# Substitutions in a minibinder against a Parolsenella catena HMA domain

The target is an HMA domain-containing protein from Parolsenella catena.

Target sequence: MPARDPLGRRGGDCAAGANDNIEKGCIMNYTIKTQGIMCGHCEAKVESALLAVAGVTDAEADHETNVVTVEAEGVEPEQLKAAIEGASDTYKVLEVAAQ

Starting minibinder: SKEEAIREIARRNRERFERKFPKLVREYGREKAERMYRKFLRFLRAMLNPETADEAFERAKREAGPDPADEYVMLEIEAAYIQVRQALAA

Folding the sequences together gives this model.
Amino acid sequence: MPARDPLGRRGGDCAAGANDNIEKGCIMNYTIKTQGIMCGHCEAKVESALLAVAGVTDAEADHETNVVTVEAEGVEPEQLKAAIEGASDTYKVLEVAAQ
Amino acid sequence: SKEEAIREIARRNRERFERKFPKLVREYGREKAERMYRKFLRFLRAMLNPETADEAFERAKREAGPDPADEYVMLEIEAAYIQVRQALAA
């Protein structure tokens, strides 16, 4: 009946060693709608700016769709917006959606 | 470990560049895109050793011309370099 761990641990974060939830090791994925990304050079600028944010592990920008995807741990959407818009005053972030 | 983090940074950056490679061929032509990839890979290999990463970055900057293809590669190299610096600082 009690099909539980005999140790009775409670824990819970995303990436906790052993016993917690895995939040510390969770990679969050963001889809970001933008304007103003016009070419491959712009893609690289946006990706570079995002990758400079601590916690961002991958970033891809697509100038044909103006969609930017970001893999990150422990970042806030506002940090991603600031990085993209900081790369050029011509880039605008319209929406940041966590997946 | 820091060495594992740097290897992972290099792997992810290589894979991202490879995903973008067909677009680079369309924009710059195959010959230029292949040269861009070779330059990028050369940097990624050099950055695996923290003691040479700074000089490799400076060398890449010195070797880059004003060609848009070189500008593109330098942005990719800079992104990888920043990630390495962050990993070493942690």

None of these binders has been made or tested, and all structures and binding effects are computed predictions.

## Mutant 1: binder positions 72, 75 and 86

With isoleucine in place of Tyr72, arginine in place of Leu75 and arginine in place of Gln86, the target is predicted to be engaged worse than by the template (the best design so far, here the starting binder). In the binder's fourth helix, Tyr72 and Leu75 cover the target helix around Ala44, while Gln86 hydrogen-bonds to the backbone of target Ala52. The mutant has no reliable placement, perhaps partly because Arg75 brings positive charge near target Lys45.

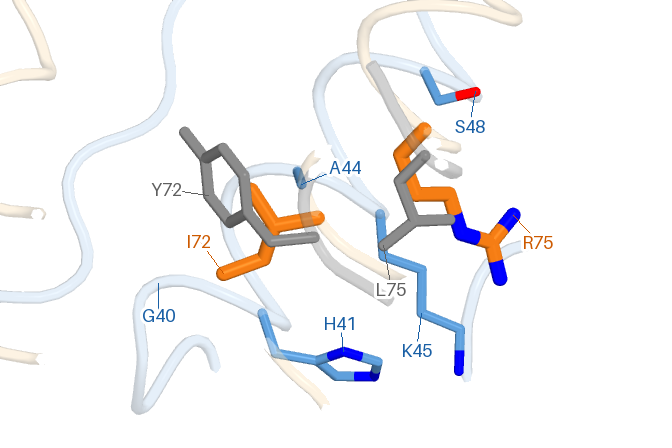
Arg75 and Ile72 near target His41, Ala44 and Lys45, with old side chains gray, new ones orange and target residues blue. Here and below, any dashes link polar atoms that lie close in one sampled model; the text follows the consensus of the predictions, so the two can differ.

## Mutant 2: binder positions 19, 27 and 76

In the presence of proline in place of Arg19, asparagine in place of Glu27 and aspartate in place of Glu76, predicted binding appears greatly diminished. The template's Arg19, in helix 1, forms salt bridges with Asp58 and Glu60 on a target strand. Proline removes that charge and tends to break helices, while Asp76 retains a negative charge that sat near target Glu47. No dependable complex emerges.

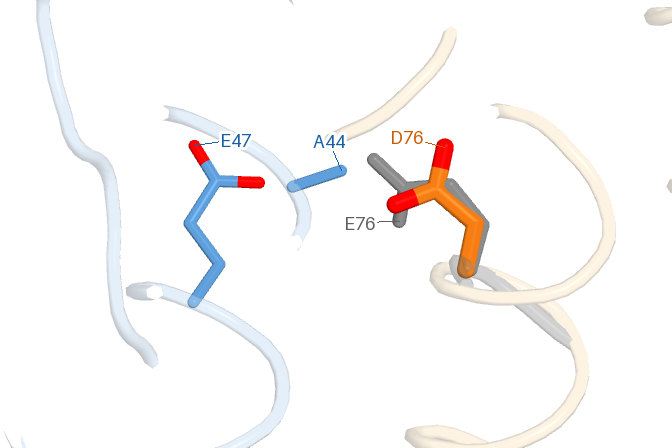
Aspartate in place of Glu76, with target Ala44 and Glu47.

## Mutant 3: binder positions 19, 23 and 27

Relative to the template, valine in place of Arg19, histidine in place of Lys23 and aspartate in place of Glu27 make the predicted interaction much weaker. Binder Lys23 pairs with target Glu43, whereas binder Glu27 only grazes target Gly40. Valine and mostly neutral histidine offer little to an acidic surface, which may explain why the docking becomes uncertain.

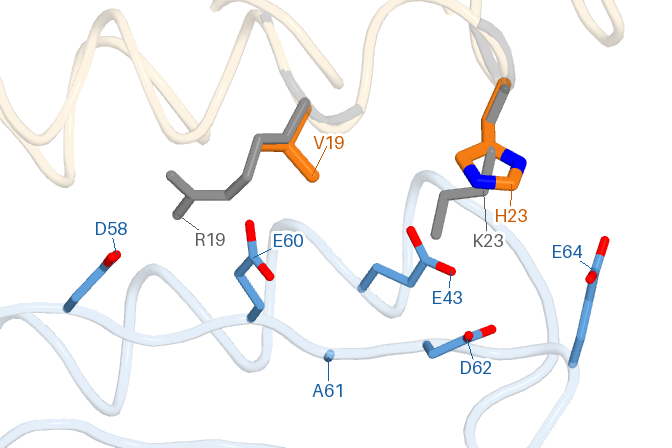
Val19 and His23 overlaid on the template's pose, with target Glu43, Asp58 and Glu60.

## Mutant 4: binder positions 16 and 19

With tryptophan in place of Arg16 and glutamate in place of Arg19, the modelled complex seems far more loosely bound. Both template arginines pair with target Asp58. The mutant's contacts are unresolved, but Glu19 would probably repel the carboxylates that arginine attracts.

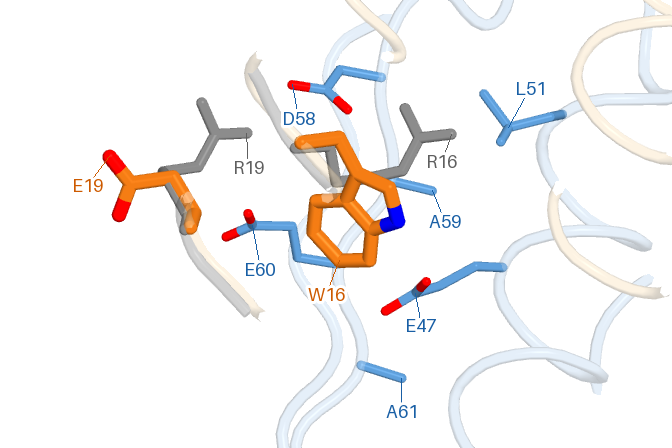
Trp16 and Glu19 overlaid on the template's pose, with target Leu51, Asp58 and Glu60.

## Mutant 5: binder positions 16 and 79

If leucine in place of Arg16 and valine in place of Ala79 are applied to the binder, binding is expected to drop sharply. Leucine cannot keep the salt bridge to target Asp58. Binder Ala79 nestles against target Ser48 and Leu51, where branched valine may be too bulky. Either could account for the lack of a settled binding mode.

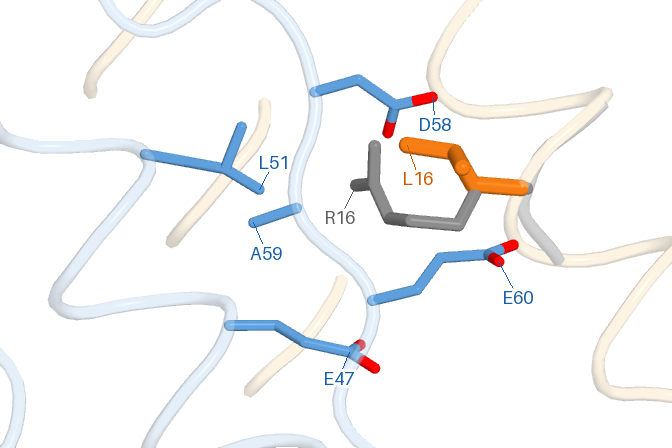
Leu16 overlaid on the template's pose, with target Leu51 and Asp58.

## Mutant 6: binder positions 16 and 86

With asparagine in place of Arg16 and arginine in place of Gln86, the target is predicted to be engaged far worse than by the template. Short, neutral asparagine gives up the ion pair with target Asp58. Arginine could in principle donate glutamine's hydrogen bond to target Ala52, but the model is too uncertain to show this.

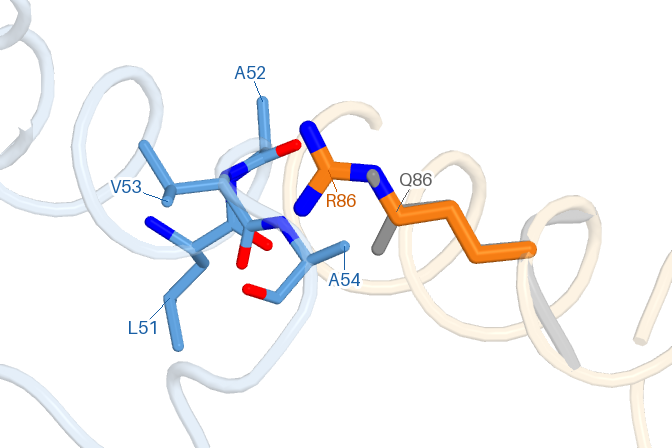
Arg86 overlaid on the template's pose, with target Ala52 and Ala54.

## Mutant 7: binder positions 19 and 75

In the presence of phenylalanine in place of both Arg19 and Leu75, computed binding appears severely diminished, with no trustworthy arrangement. One ring removes the salt bridges to target Asp58 and Glu60. The other may be too broad for leucine's seat against target His41, Ala44 and Lys45.

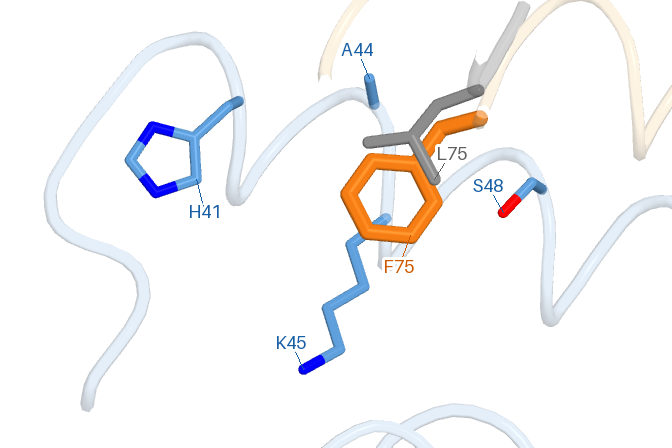
Phenylalanine in place of Leu75, with target His41, Ala44 and Lys45.

## Mutant 8: binder positions 16, 19 and 79

Relative to the template, lysine in place of Arg16, glutamine in place of Arg19 and histidine in place of Ala79 make the predicted interaction far weaker. Lysine keeps a charge for target Asp58, but glutamine has none, and histidine may crowd target Ser48 and Leu51. The mutant cannot be placed with confidence.

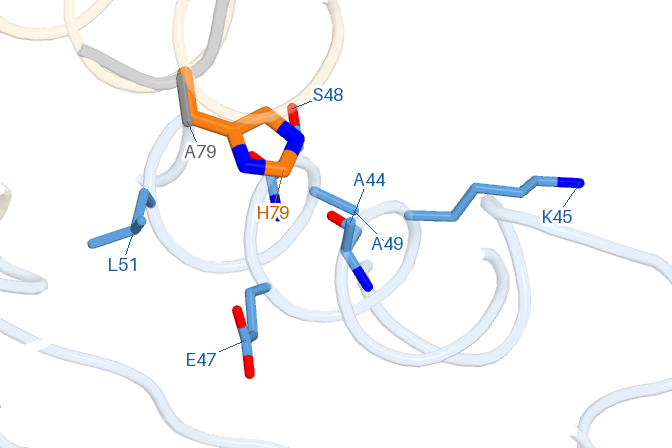
His79 overlaid on the template's pose, with target Ser48 and Leu51.

## Mutant 9: binder positions 16, 26 and 83

With histidine in place of Arg16, glutamine in place of Arg26 and aspartate in place of Gln83, the modelled complex seems much more loosely bound. The template's arginines pair with target Asp58 and Glu64, respectively, and its Gln83 rests on target Leu51. Trading positive charge for negative against this acidic face plausibly explains the ill-defined docking.

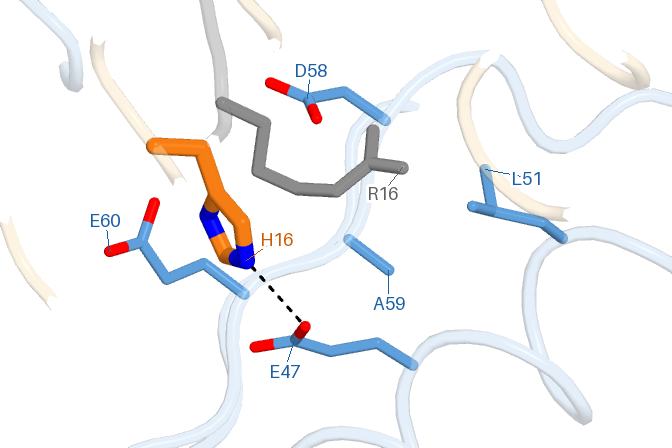
Histidine in place of Arg16, with target Leu51 and Asp58.

## Mutant 10: binder positions 17, 78 and 86

If methionine in place of Phe17, alanine in place of Glu78 and arginine in place of Gln86 are applied, binding is predicted to go up. Arg86 keeps the backbone hydrogen bond to target Ala52 and also lies against Ala54 in the following target loop. Binder Glu71 gains a hydrogen bond to target His41. Positions 17 and 78 make no lasting target contact before or after, though losing Glu78 may ease repulsion. Arg86 also appeared in mutants 1 and 6, so credit belongs to the combination. All three substitutions enter the template.

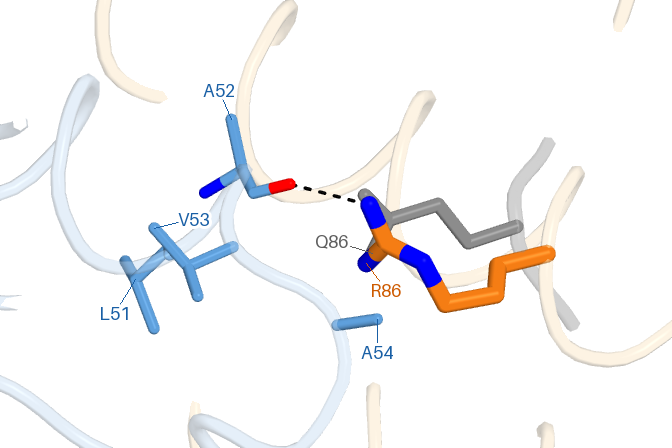
Arginine in place of Gln86, with target Ala52, Val53 and Ala54.

## Mutant 11: binder positions 19 and 27

With methionine in place of Arg19 and arginine in place of Glu27, the target is predicted to be engaged much worse than by the new template. Methionine has length but no charge for target Asp58 and Glu60. No clear complex forms, suggesting that a positive charge at the rim, by target Gly40, cannot compensate.

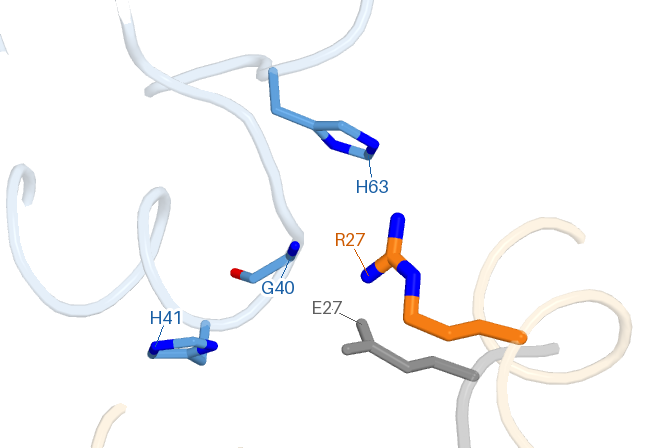
Arginine in place of Glu27, with target Gly40, His41 and His63.

## Mutant 12: binder positions 20, 72 and 75

In the presence of serine in place of Lys20, leucine in place of Tyr72 and threonine in place of Leu75, predicted binding appears sharply diminished. Serine cannot reproduce lysine's salt bridges to target Glu43 and Glu47. The smaller Leu72 and Thr75 probably cover less of the target helix around Ala44, although the mutant's geometry is unreliable.

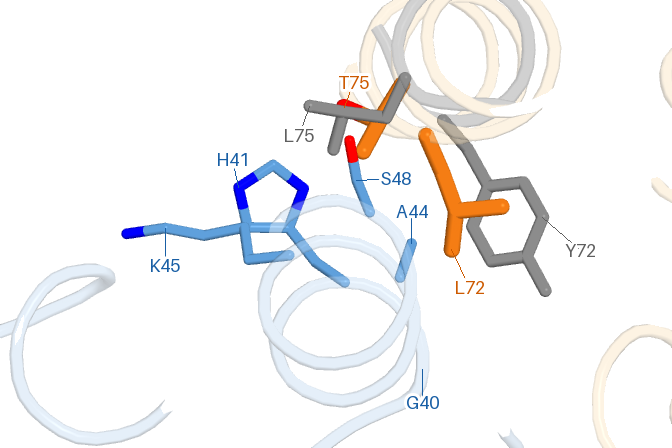
Leu72 and Thr75 with target Gly40, Ala44 and Lys45.

## Mutant 13: binder positions 12, 16 and 83

Relative to the template, lysine in place of Arg12, tryptophan in place of Arg16 and tyrosine in place of Gln83 make the predicted interaction neither appreciably stronger nor weaker. The salt bridges from binder Arg12 to target Glu71, and from binder Arg16 and Arg19 to target Asp58, disappear, as does binder Ala79's packing.

Instead, all three new side chains touch Arg4 near the target's N-terminus. Trp16 also lies against target Glu47 and Glu60, while Tyr83 hydrogen-bonds to target Asp58 and the backbone of target Thr57. These contacts apparently offset the losses, so Arg16 is replaceable in some settings. The template is unchanged.

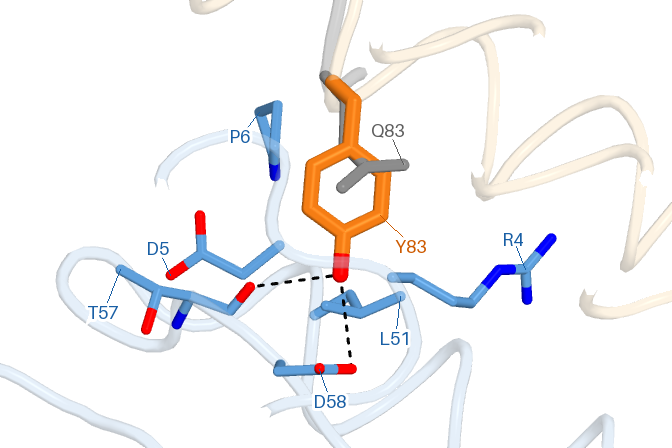
Tyrosine in place of Gln83, with the template overlaid on the new pose and target Arg4, Pro6, Thr57 and Asp58.

## Mutant 14: binder positions 71 and 82

With tyrosine in place of Glu71 and lysine in place of Ile82, the modelled complex seems far more loosely bound. In the template's helix 4, Glu71 hydrogen-bonds to target His41 and Ile82 covers target Ala52. No convincing fit remains, possibly because tyrosine misses that hydrogen bond or because lysine suits a nonpolar patch poorly.

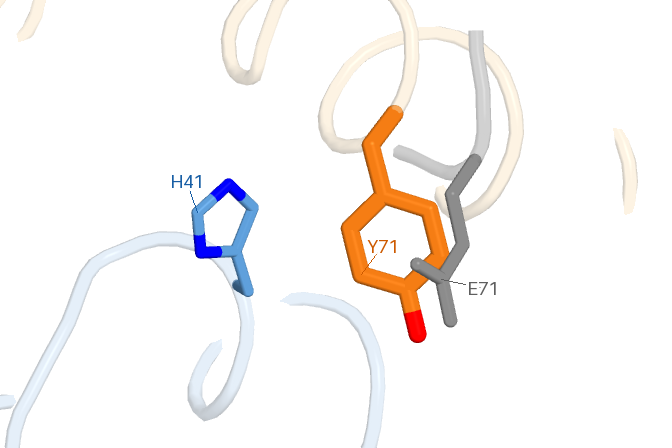
Tyrosine in place of binder Glu71, with target His41.

## Mutant 15: binder positions 12, 19 and 23

If proline in place of Arg12, leucine in place of Arg19 and arginine in place of Lys23 are applied, binding is expected to fall steeply. Arg23 preserves the charge that paired with target Glu43 and Asp62. However, the other substitutions remove the partners of target Glu71 and Glu60, and proline probably distorts helix 1. The binder's position is left in doubt.

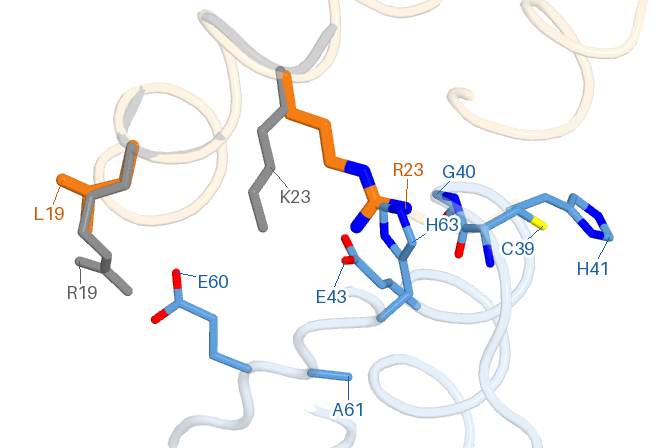
Arg23 and Leu19 overlaid on the template's pose, with target Glu43 and Glu60.

## Mutant 16: binder positions 41 and 76

With valine in place of Leu41 and glycine in place of Glu76, the target is predicted to be engaged far better than by the template. Glycine makes no steady contact, but it removes a carboxylate close to target Glu47, probably relieving a repulsion that aspartate in mutant 2 would have kept. Position 41, in binder helix 2, has no lasting target contact with either residue, yet an indirect contribution cannot be excluded.

Binder Arg16 now leans on target Leu51, binder Ala79 leaves it, and binder Gln83 switches from packing against it to hydrogen-bonding with its backbone. Binder Tyr72 loses touch with target Gly40. Both substitutions join the template.

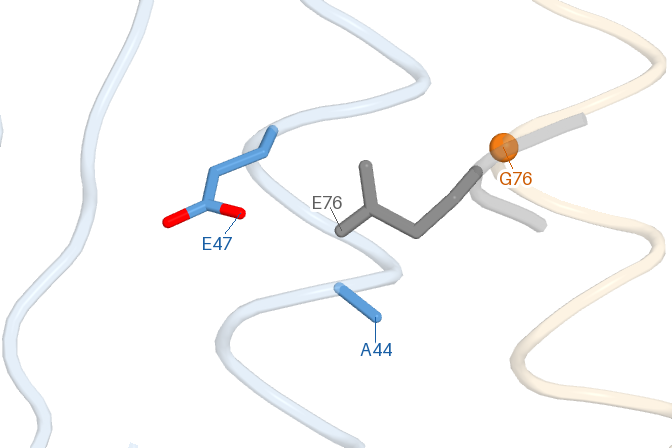
Glycine in place of Glu76, with target Ala44 and Glu47.

## Mutant 17: binder positions 23, 27 and 86

In the presence of arginine in place of Lys23, serine in place of Glu27 and methionine in place of Arg86, predicted binding appears diminished. Arg23 loses the salt bridge to target Glu43 and merely brushes target Ala61, while Ser27 loses a faint rim contact. Met86 lies along target Ala52, Val53 and Ala54 but forfeits the backbone hydrogen bond. Binder Ala79 and Gln83 regain packing on target Leu51, apparently too little to repay the polar losses. The template stands.

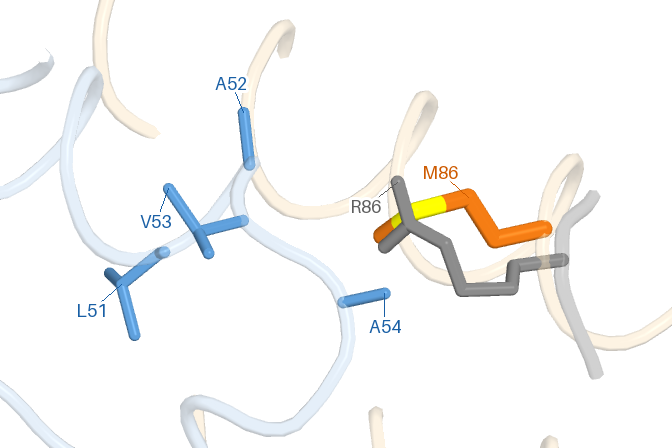
Methionine in place of Arg86, with target Ala52, Val53 and Ala54.

## The resulting design

Mutant 16 is the overall best, carrying Met17, Val41, Gly76, Ala78 and Arg86. It is predicted to bind far better than the starting binder, through a confidently modelled interface.

Final sequence: SKEEAIREIARRNRERMERKFPKLVREYGREKAERMYRKFVRFLRAMLNPETADEAFERAKREAGPDPADEYVMLGIAAAYIQVRRALAA

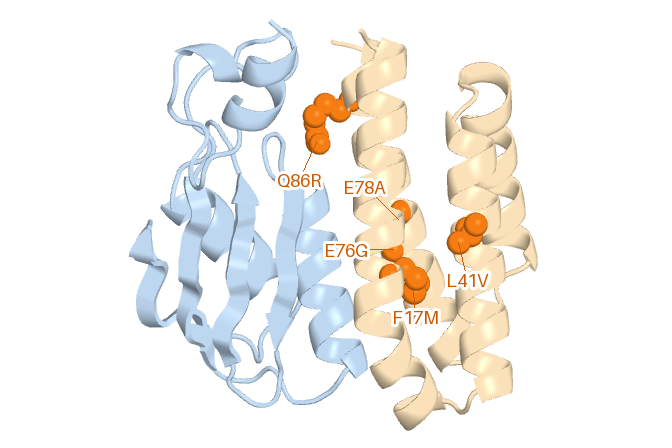
The final complex, with the target pale blue, the binder pale orange and side chains that differ from the start as orange spheres.

## What this target wants from a binder

The predictions favor long, positive side chains on binder helix 1: arginines at 12, 16 and 19 for the target's strand residues Asp58, Glu60 and Glu71, and lysines at 20 and 23 for target Glu43 and Glu47. Every mutant replacing Arg19 fares far worse, although none changes it alone. Aromatics at 16 and 83, together with Lys12, offer a comparable alternative.

On binder helix 4, they favor Tyr72, Leu75, a small Ala79 and Ile82 packed along the target helix from Ala44 to Ala52. Hydrogen bonds flank this patch, from binder Glu71 to target His41 and from binder Gln83 and Arg86 to the backbone of target Leu51 and Ala52.

Because substitutions always come in groups, individual preferences remain inferences. On that evidence, the predictions favor avoiding proline in helix 1, bulk at 79, and acidic side chains facing the target's carboxylates, particularly at binder positions 19 and 76.